# Side-chain changes in a nanobody against a PTS EIIA domain

The target is a PTS EIIA type-2 domain-containing protein.

Target sequence: MDFQEKNILLNVAVTSKEELFHVIAHHAYESGIVTNAADTCTAFIEREAQYSTGLQEGFAIPHAKAEPVLEPTVLFIRLEQAIEWETFDDSAVKNVFALMVPKKDEGTVHLQMLSRLATALLEETFIQQIQQSEDKAYLAELIKKEMMGEKII

Starting nanobody, numbered sequentially along the chain: QVQLQESGGGLVQPGSSLRLSCAASGFTGDEIFSHWVRQAPGKGPEWVSIIDKSGSYKNYATSVKGRFSISRDNPSKTLYLQMNSLRPEDSAVYYCARLDVVPNRRGQPHFRLYRGQGTQVTVSS

A model of the two together, with the target as the first chain:
Amino acid sequence: MDFQEKNILLNVAVTSKEELFHVIAHHAYESGIVTNAADTCTAFIEREAQYSTGLQEGFAIPHAKAEPVLEPTVLFIRLEQAIEWETFDDSAVKNVFALMVPKKDEGTVHLQMLSRLATALLEETFIQQIQQSEDKAYLAELIKKEMMGEKII
Amino acid sequence: QVQLQESGGGLVQPGSSLRLSCAASGFTGDEIFSHWVRQAPGKGPEWVSIIDKSGSYKNYATSVKGRFSISRDNPSKTLYLQMNSLRPEDSAVYYCARLDVVPNRRGQPHFRLYRGQGTQVTVSS
């Protein structure tokens, strides 16, 4: 799985999770990641409705398994303003890792992606570097190194 | 109180085996998966292995595949990592970690990430 500057959206202005899922789905469609924006957005909404994908420390990890998704993909999104999201520590969410998986993949691919995220989010230095940087090139290399390294080989 | 407690680390020679255990207690949420992470001095955490709640899905980092085996005993709420053919580069603090769905203070289900305190593995001649 490749991670480049095109996988990073900064200063995203939304006021709700649903608005964010529309932005994610539209970006994924325009980038050729998915073949249908509306179906992708619906998949994010339906998955979030099962239980919140909010985590802690201002992070959320929304994910969708959907027919329009061509390849497993991770996007990093920094919101302009933190938004309400049900989280463990009641933190408002500003940093989002959005995961998209083709429906045809086995149900275990999203577990592998989630565990890679969980491993990276155990390191306080990684969290601080993510939170403090506005440089897409730096963020892409940081996320690629910490989340895609040994797990991809 | 929620706790993950690792044990079974130690100082061993190259080629030796060790079995790590991780005892879970006080958990009231729904486990999604458990995994082992290791951290050598001066390095970031390294993902080692994952197991799902049922034990039917397992996967390993390339650096340990074929030498390490993850398993679980759900009645005793214990996670294991069998480490065979240990090498000096396997030296690290090994942590167990898990992702659960738990209620927040308002009773709403959401993700929670837990990590234990770690157990030291040192492989040295």

Every structure and every shift in binding described here is a computed prediction, not a measurement.

## 1. Asn59Tyr

The thing to know about Asn59Tyr is that it is predicted to weaken the interaction. In the binder's CDR2, Asn59 only grazes target Gln112, whereas tyrosine rests against it. However, binder Trp47 loses target Thr119 and binder Gln108 loses target Glu86, which may outweigh the gain. The template, meaning the best design so far, remains the starting nanobody.

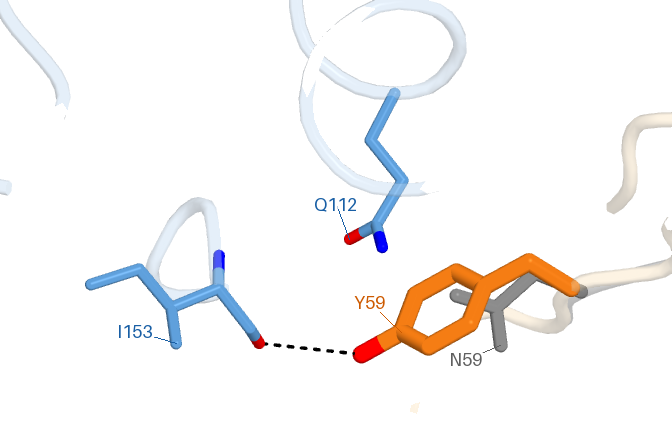
Asn59Tyr, with the old side chain in gray, the new one in orange, and target Gln112 and Ile153 in blue. The close-ups each come from a single predicted structure, whose polar contacts are dashed; the text counts only contacts that most of the models share.

## 2. Tyr57Ala

What is modeled here is Tyr57Ala, and it appears to impair binding. This CDR2 tyrosine lies against target Thr108 and Leu111, while alanine scarcely reaches Thr108. A methyl group probably cannot replace the surface that the ring buries. The change is dropped.

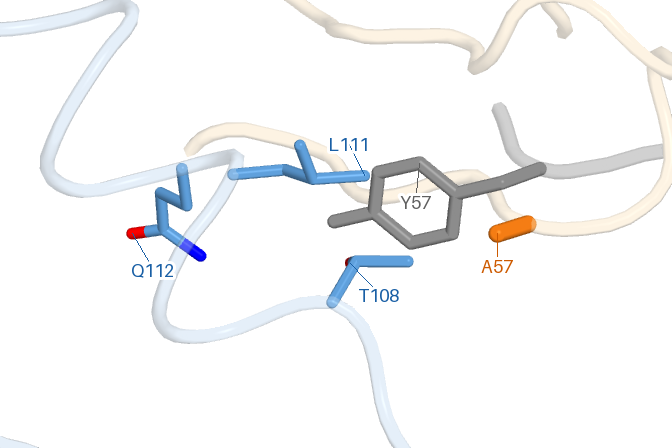
Tyr57Ala beside target Thr108, Leu111 and Gln112.

## 3. Tyr57Glu

For the Tyr57Glu variant, predicted affinity declines. Glutamate gives up the ring's packing and merely brushes target Gly107 and Thr108, plausibly because a carboxylate is a poor partner for the nonpolar target Leu111. A new salt bridge from binder Arg115 to target Glu123 does not make up the difference, and Tyr57 stays.

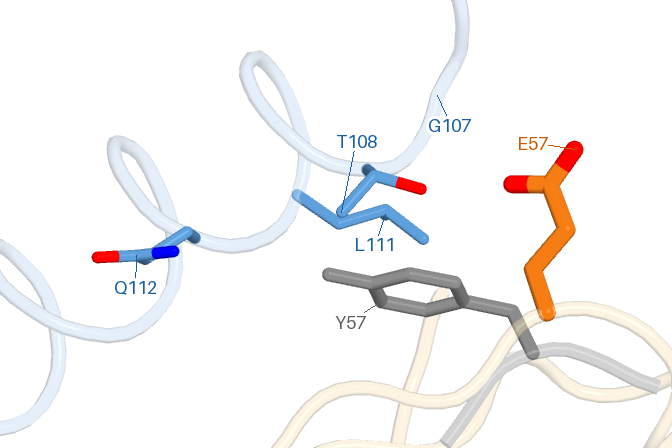
Tyr57Glu with target Gly107, Thr108, Leu111 and Gln112.

## 4. Phe33Gln

With Phe33Gln, the prediction comes down to this: it binds far worse. Phe33, in CDR1, sits against Leu114 and Ser115 on a target helix, and glutamine keeps only the Leu114 contact. The penalty suggests that this spot prefers a nonpolar ring to an amide, which is costly to take out of water. The template keeps Phe33.

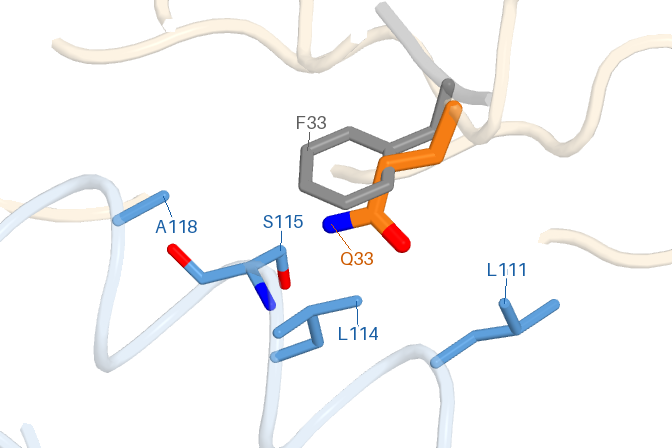
Phe33Gln with target Leu111, Leu114, Ser115 and Ala118.

## 5. Tyr57His

Binding is computed for Tyr57His, and the change hurts it. Histidine is aromatic, but smaller and more polar than tyrosine: it loses target Thr108 and only skims target Leu111. As with alanine and glutamate, binder Trp47 also loses target Thr119. The tyrosine's reach seems to matter, and it is retained.

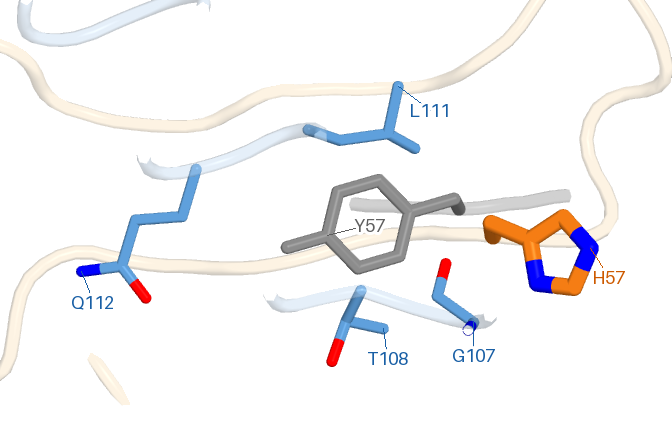
Tyr57His near target Gly107, Thr108, Leu111 and Gln112.

## 6. Pro109Gln

Relative to the template, Pro109Gln is expected to bind better. This CDR3 position keeps its main-chain hydrogen bond with target Ser52 but stops packing against target Tyr51. Binder Leu113 trades target Leu122 for Leu55, and binder Glu46 no longer sits near the like-charged target Glu150. The contacts give no clear cause, though removing proline's constraint may let the loop settle more comfortably. Gln109 joins the template.

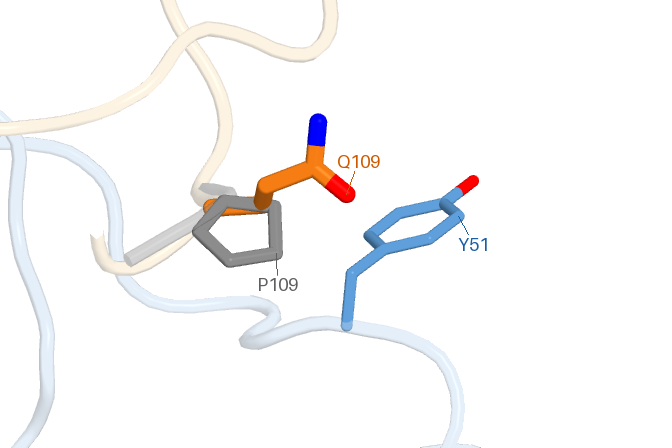
Pro109Gln next to target Tyr51.

## 7. Phe33Ala, Ile50Leu, Phe111Thr and Arg112Ile

The main point about combining Phe33Ala, Ile50Leu, Phe111Thr and Arg112Ile is that it greatly weakens the modeled interaction. In CDR3, Phe111 nestles among target Tyr51, Thr53, Ile61 and His63. Threonine loses that packing, and its main-chain hydrogen bond moves from target Gly54 to Ser52. Binder Ala33 touches target Leu111 instead of Leu114 and Ser115, binder Leu50 loses target Ser115, and binder Ile112 still meets target Phe88. The missing rings are likely causes, but this step isolates neither. Nothing is kept.

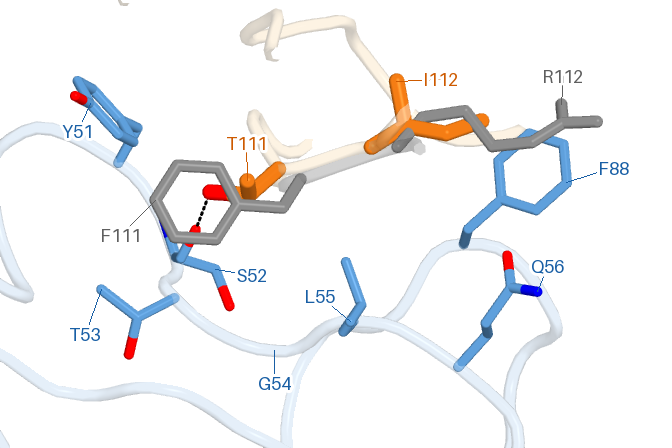
Phe111Thr and Arg112Ile with target Tyr51 through Gln56 and Phe88.

## 8. Leu113Asp

This step models Leu113Asp, which appears to impair binding. The CDR3 leucine fits against target Leu55 and Ala118, while aspartate makes only glancing contact with target Gln56 and Leu122. A short, charged side chain probably suits this greasy patch poorly, and Leu113 remains.

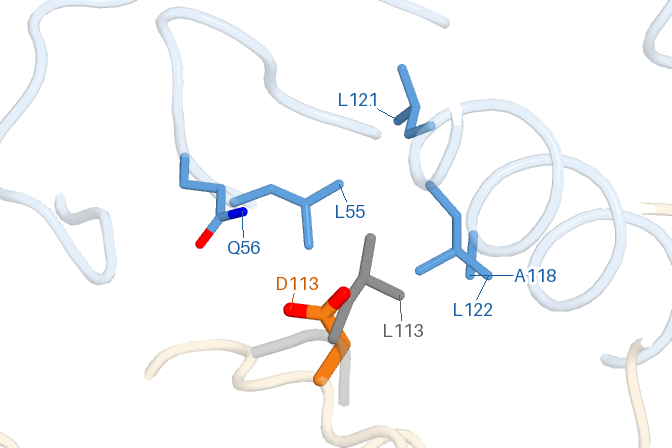
Leu113Asp among target Leu55, Gln56, Ala118, Leu121 and Leu122.

## 9. His35Leu, Tyr57Asn, Arg112Glu and Leu113Trp

For the variant carrying His35Leu, Tyr57Asn, Arg112Glu and Leu113Trp, predicted affinity falls sharply. In the template, CDR1's His35 meets target Ser115 and Thr119, while the other positions cover target Thr108, Leu111, Phe88, Leu55 and Ala118. With all three loops altered, the variant has no reliable placement on the target, so no single change can be blamed. The template stands.

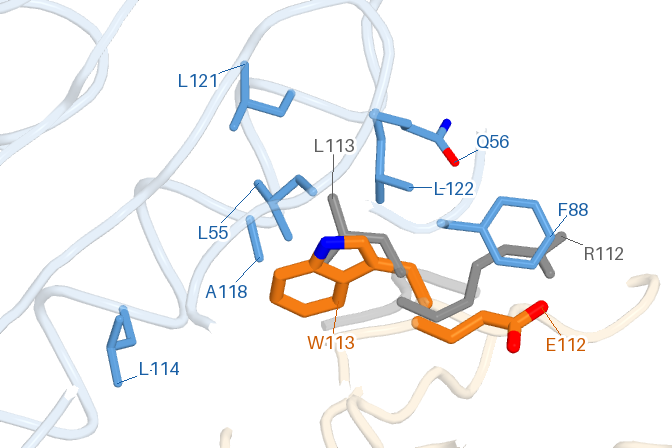
Leu113Trp and Arg112Glu with target residues including Leu55, Phe88, Ala118 and Leu122.

## 10. His35Glu, Ile50Tyr, Arg105Asn and Gln108Arg

Taking His35Glu, Ile50Tyr, Arg105Asn and Gln108Arg together, the upshot is worse predicted binding. Binder Glu35 replaces packing with hydrogen bonds to target Ser115 and Thr119, binder Tyr50 adds one to the backbone of target Thr108, and binder Asn105 loses a faint contact with target Asp90. Binder Arg108 gains a salt bridge to target Glu86 but approaches the positive target Lys17. New polar contacts may not repay the costs of repulsion and shedding water. The set is discarded.

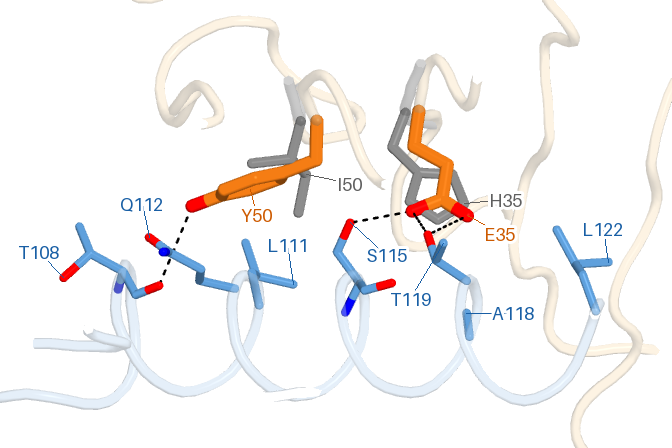
Ile50Tyr and His35Glu with target residues including Thr108, Leu111, Ser115 and Thr119.

## 11. Phe33Tyr, Phe111Gly, Arg112Leu and Leu113Asp

Binding is evaluated for Phe33Tyr, Phe111Gly, Arg112Leu and Leu113Asp, which together are predicted to hurt it badly. No trustworthy bound arrangement emerges, so the new contacts are unknown. Glycine removes the ring that meets target Tyr51 and Ile61, and Leu113Asp is unfavorable alone, so both may contribute. The template is unchanged.

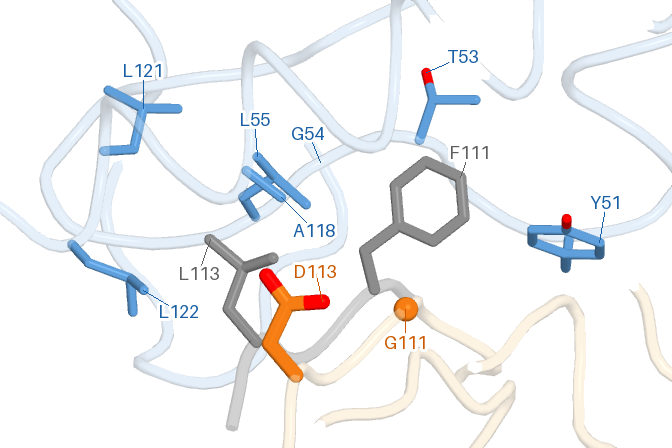
Phe111Gly and Leu113Asp with target residues including Tyr51, Thr53, Leu55 and Ala118.

## 12. His110Val

Compared with the template, His110Val is predicted to bind better. In CDR3, His110 lies against target Thr87 and Phe88 and hydrogen-bonds to the latter's backbone. Valine forfeits that bond but keeps the packing and extends it to target Glu86. A compact, branched side chain may fit more snugly or favor an extended backbone. Val110 is carried forward.

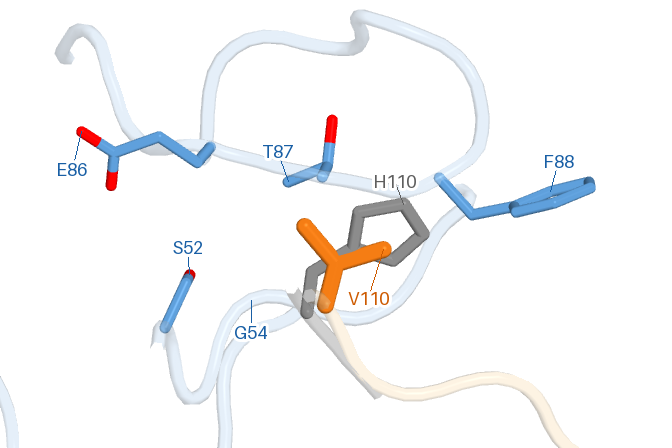
His110Val with target Ser52, Gly54, Glu86, Thr87 and Phe88.

## 13. Gln108His

What matters about Gln108His is that it leaves the predicted interaction about the same. Either side chain at this CDR3 position leans on target Glu86, so the two polar groups seem to do similar work. The template keeps Gln108.

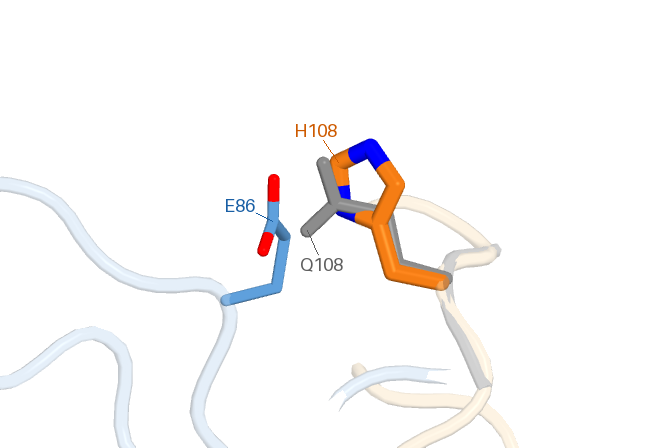
Gln108His beside target Glu86.

## 14. Ser34Pro, Asp52Asn, Gln108His and Phe111Leu

Modeled in this case are Ser34Pro, Asp52Asn, Gln108His and Phe111Leu, and together they appear to enhance binding. Binder Leu111 keeps target Tyr51, Thr53 and Ile61 and the main-chain bond to Gly54, while giving up target Leu55 and His63. Like their predecessors, binder Pro34 makes no lasting contact, binder Asn52 grazes target Leu111, and binder His108 meets target Glu86. Binder Ile32 gains target Tyr51. These contacts do not explain the improvement, and no change earns the credit alone. All four enter the template.

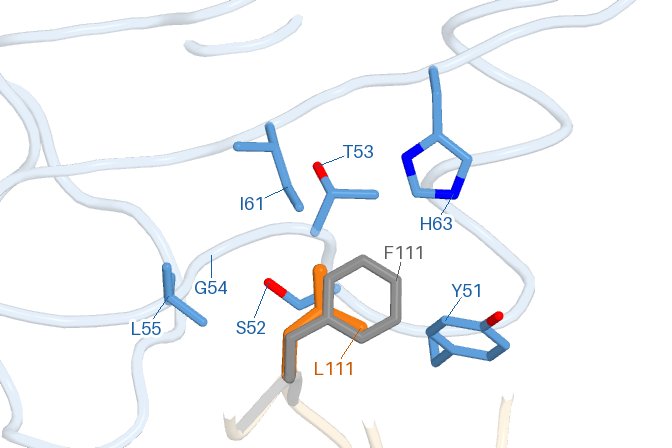
Phe111Leu among target Tyr51 through Leu55, Ile61 and His63.

## 15. Tyr57Ser, Leu99Ile, His108Tyr and Arg112Trp

For the Tyr57Ser, Leu99Ile, His108Tyr and Arg112Trp variant, computed affinity drops steeply. The complex is too uncertain to read new contacts from. In the template, binder Tyr57 covers target Thr108 and Leu111 and hydrogen-bonds to the Thr108 backbone. Earlier steps make its loss a reasonable suspect, though the CDR3 changes may also matter. None is adopted.

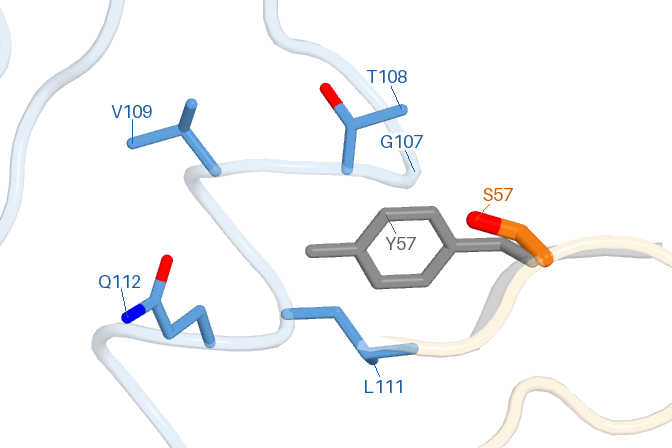
Tyr57Ser, laid onto the template's pose, with target Gly107, Thr108, Val109, Leu111 and Gln112.

## 16. Pro103Val

The story with Pro103Val is that it is expected to bind about the same. This CDR3 proline only brushes target Phe88, and valine finds no consistent partner. Binder Asn104 also loses target Phe88, apparently at little cost, which suggests that this stretch is peripheral. Pro103 stays.

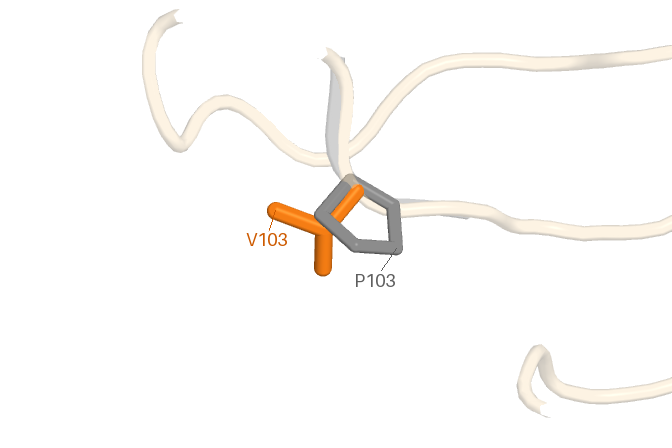
Pro103Val, with no target residue near enough to be drawn.

## 17. Ile32Val, Leu99Phe, Leu111Gly and Leu113Trp

Binding is computed for Ile32Val, Leu99Phe, Leu111Gly and Leu113Trp, and the combination hurts it greatly. Binder Gly111 loses the packing against target Tyr51, Thr53 and Ile61 and the bond to Gly54, while binder Val32 hardly reaches target Tyr51. Binder Phe99 now meets target Tyr51 and Ile61, and binder Trp113 trades target Leu121 and Leu122 for Leu55 and Ile61. Binder His35 also loses its hydrogen bonds to the helix. Extra bulk nearby seems unable to replace these losses, and the template is retained.

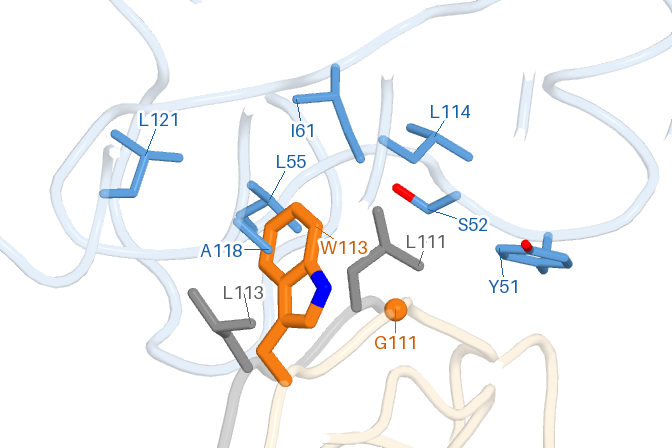
Leu111Gly and Leu113Trp with target residues including Tyr51, Leu55, Ile61 and Ala118.

## The final design and what the predictions favor

The best design is the template from step 14, carrying Ser34Pro, Asp52Asn, Gln108His, Pro109Gln, His110Val and Phe111Leu. It is predicted to bind far better than the starting nanobody, and its interface is modeled with confidence.

Final sequence: QVQLQESGGGLVQPGSSLRLSCAASGFTGDEIFPHWVRQAPGKGPEWVSIINKSGSYKNYATSVKGRFSISRDNPSKTLYLQMNSLRPEDSAVYYCARLDVVPNRRGHQVLRLYRGQGTQVTVSS

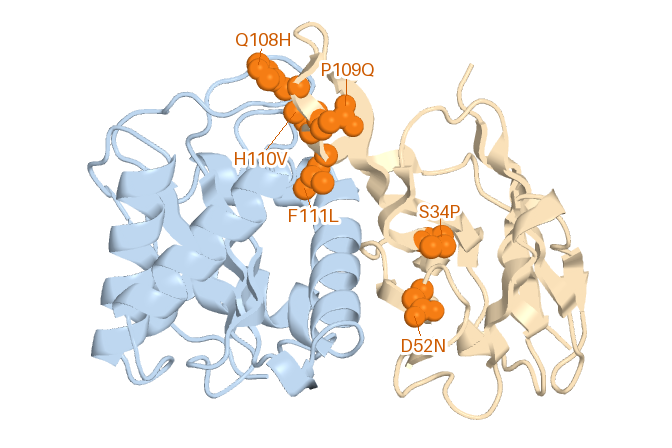
The final complex, with the target in pale blue, the binder in pale orange, and side chains that differ from the start as orange spheres.

Along the target helix from Leu111 to Leu122, the predictions favor substantial aromatic or nonpolar binder side chains. Phe33, Tyr57 and Leu113 have the clearest support, since every single replacement tried there lowers predicted binding. Binder His35 and Trp47 add hydrogen bonds to target Ser115, though neither is tested alone.

On the target's loops, the predictions favor a CDR3 whose Gln109 and Leu111 pair through the main chain with target Ser52 and Gly54, and whose Val110 lies against target Glu86, Thr87 and Phe88. Binder position 111 appears to need a sizeable hydrophobic group, such as leucine or phenylalanine, although that evidence comes only from combined changes. Binder positions 103 and 108 tolerate valine and histidine, respectively.

The predictions argue against shrinking the binder's hydrophobic anchors, putting negative charge at its positions 57 or 113, and assuming that extra hydrogen bonds or salt bridges will make up for lost packing.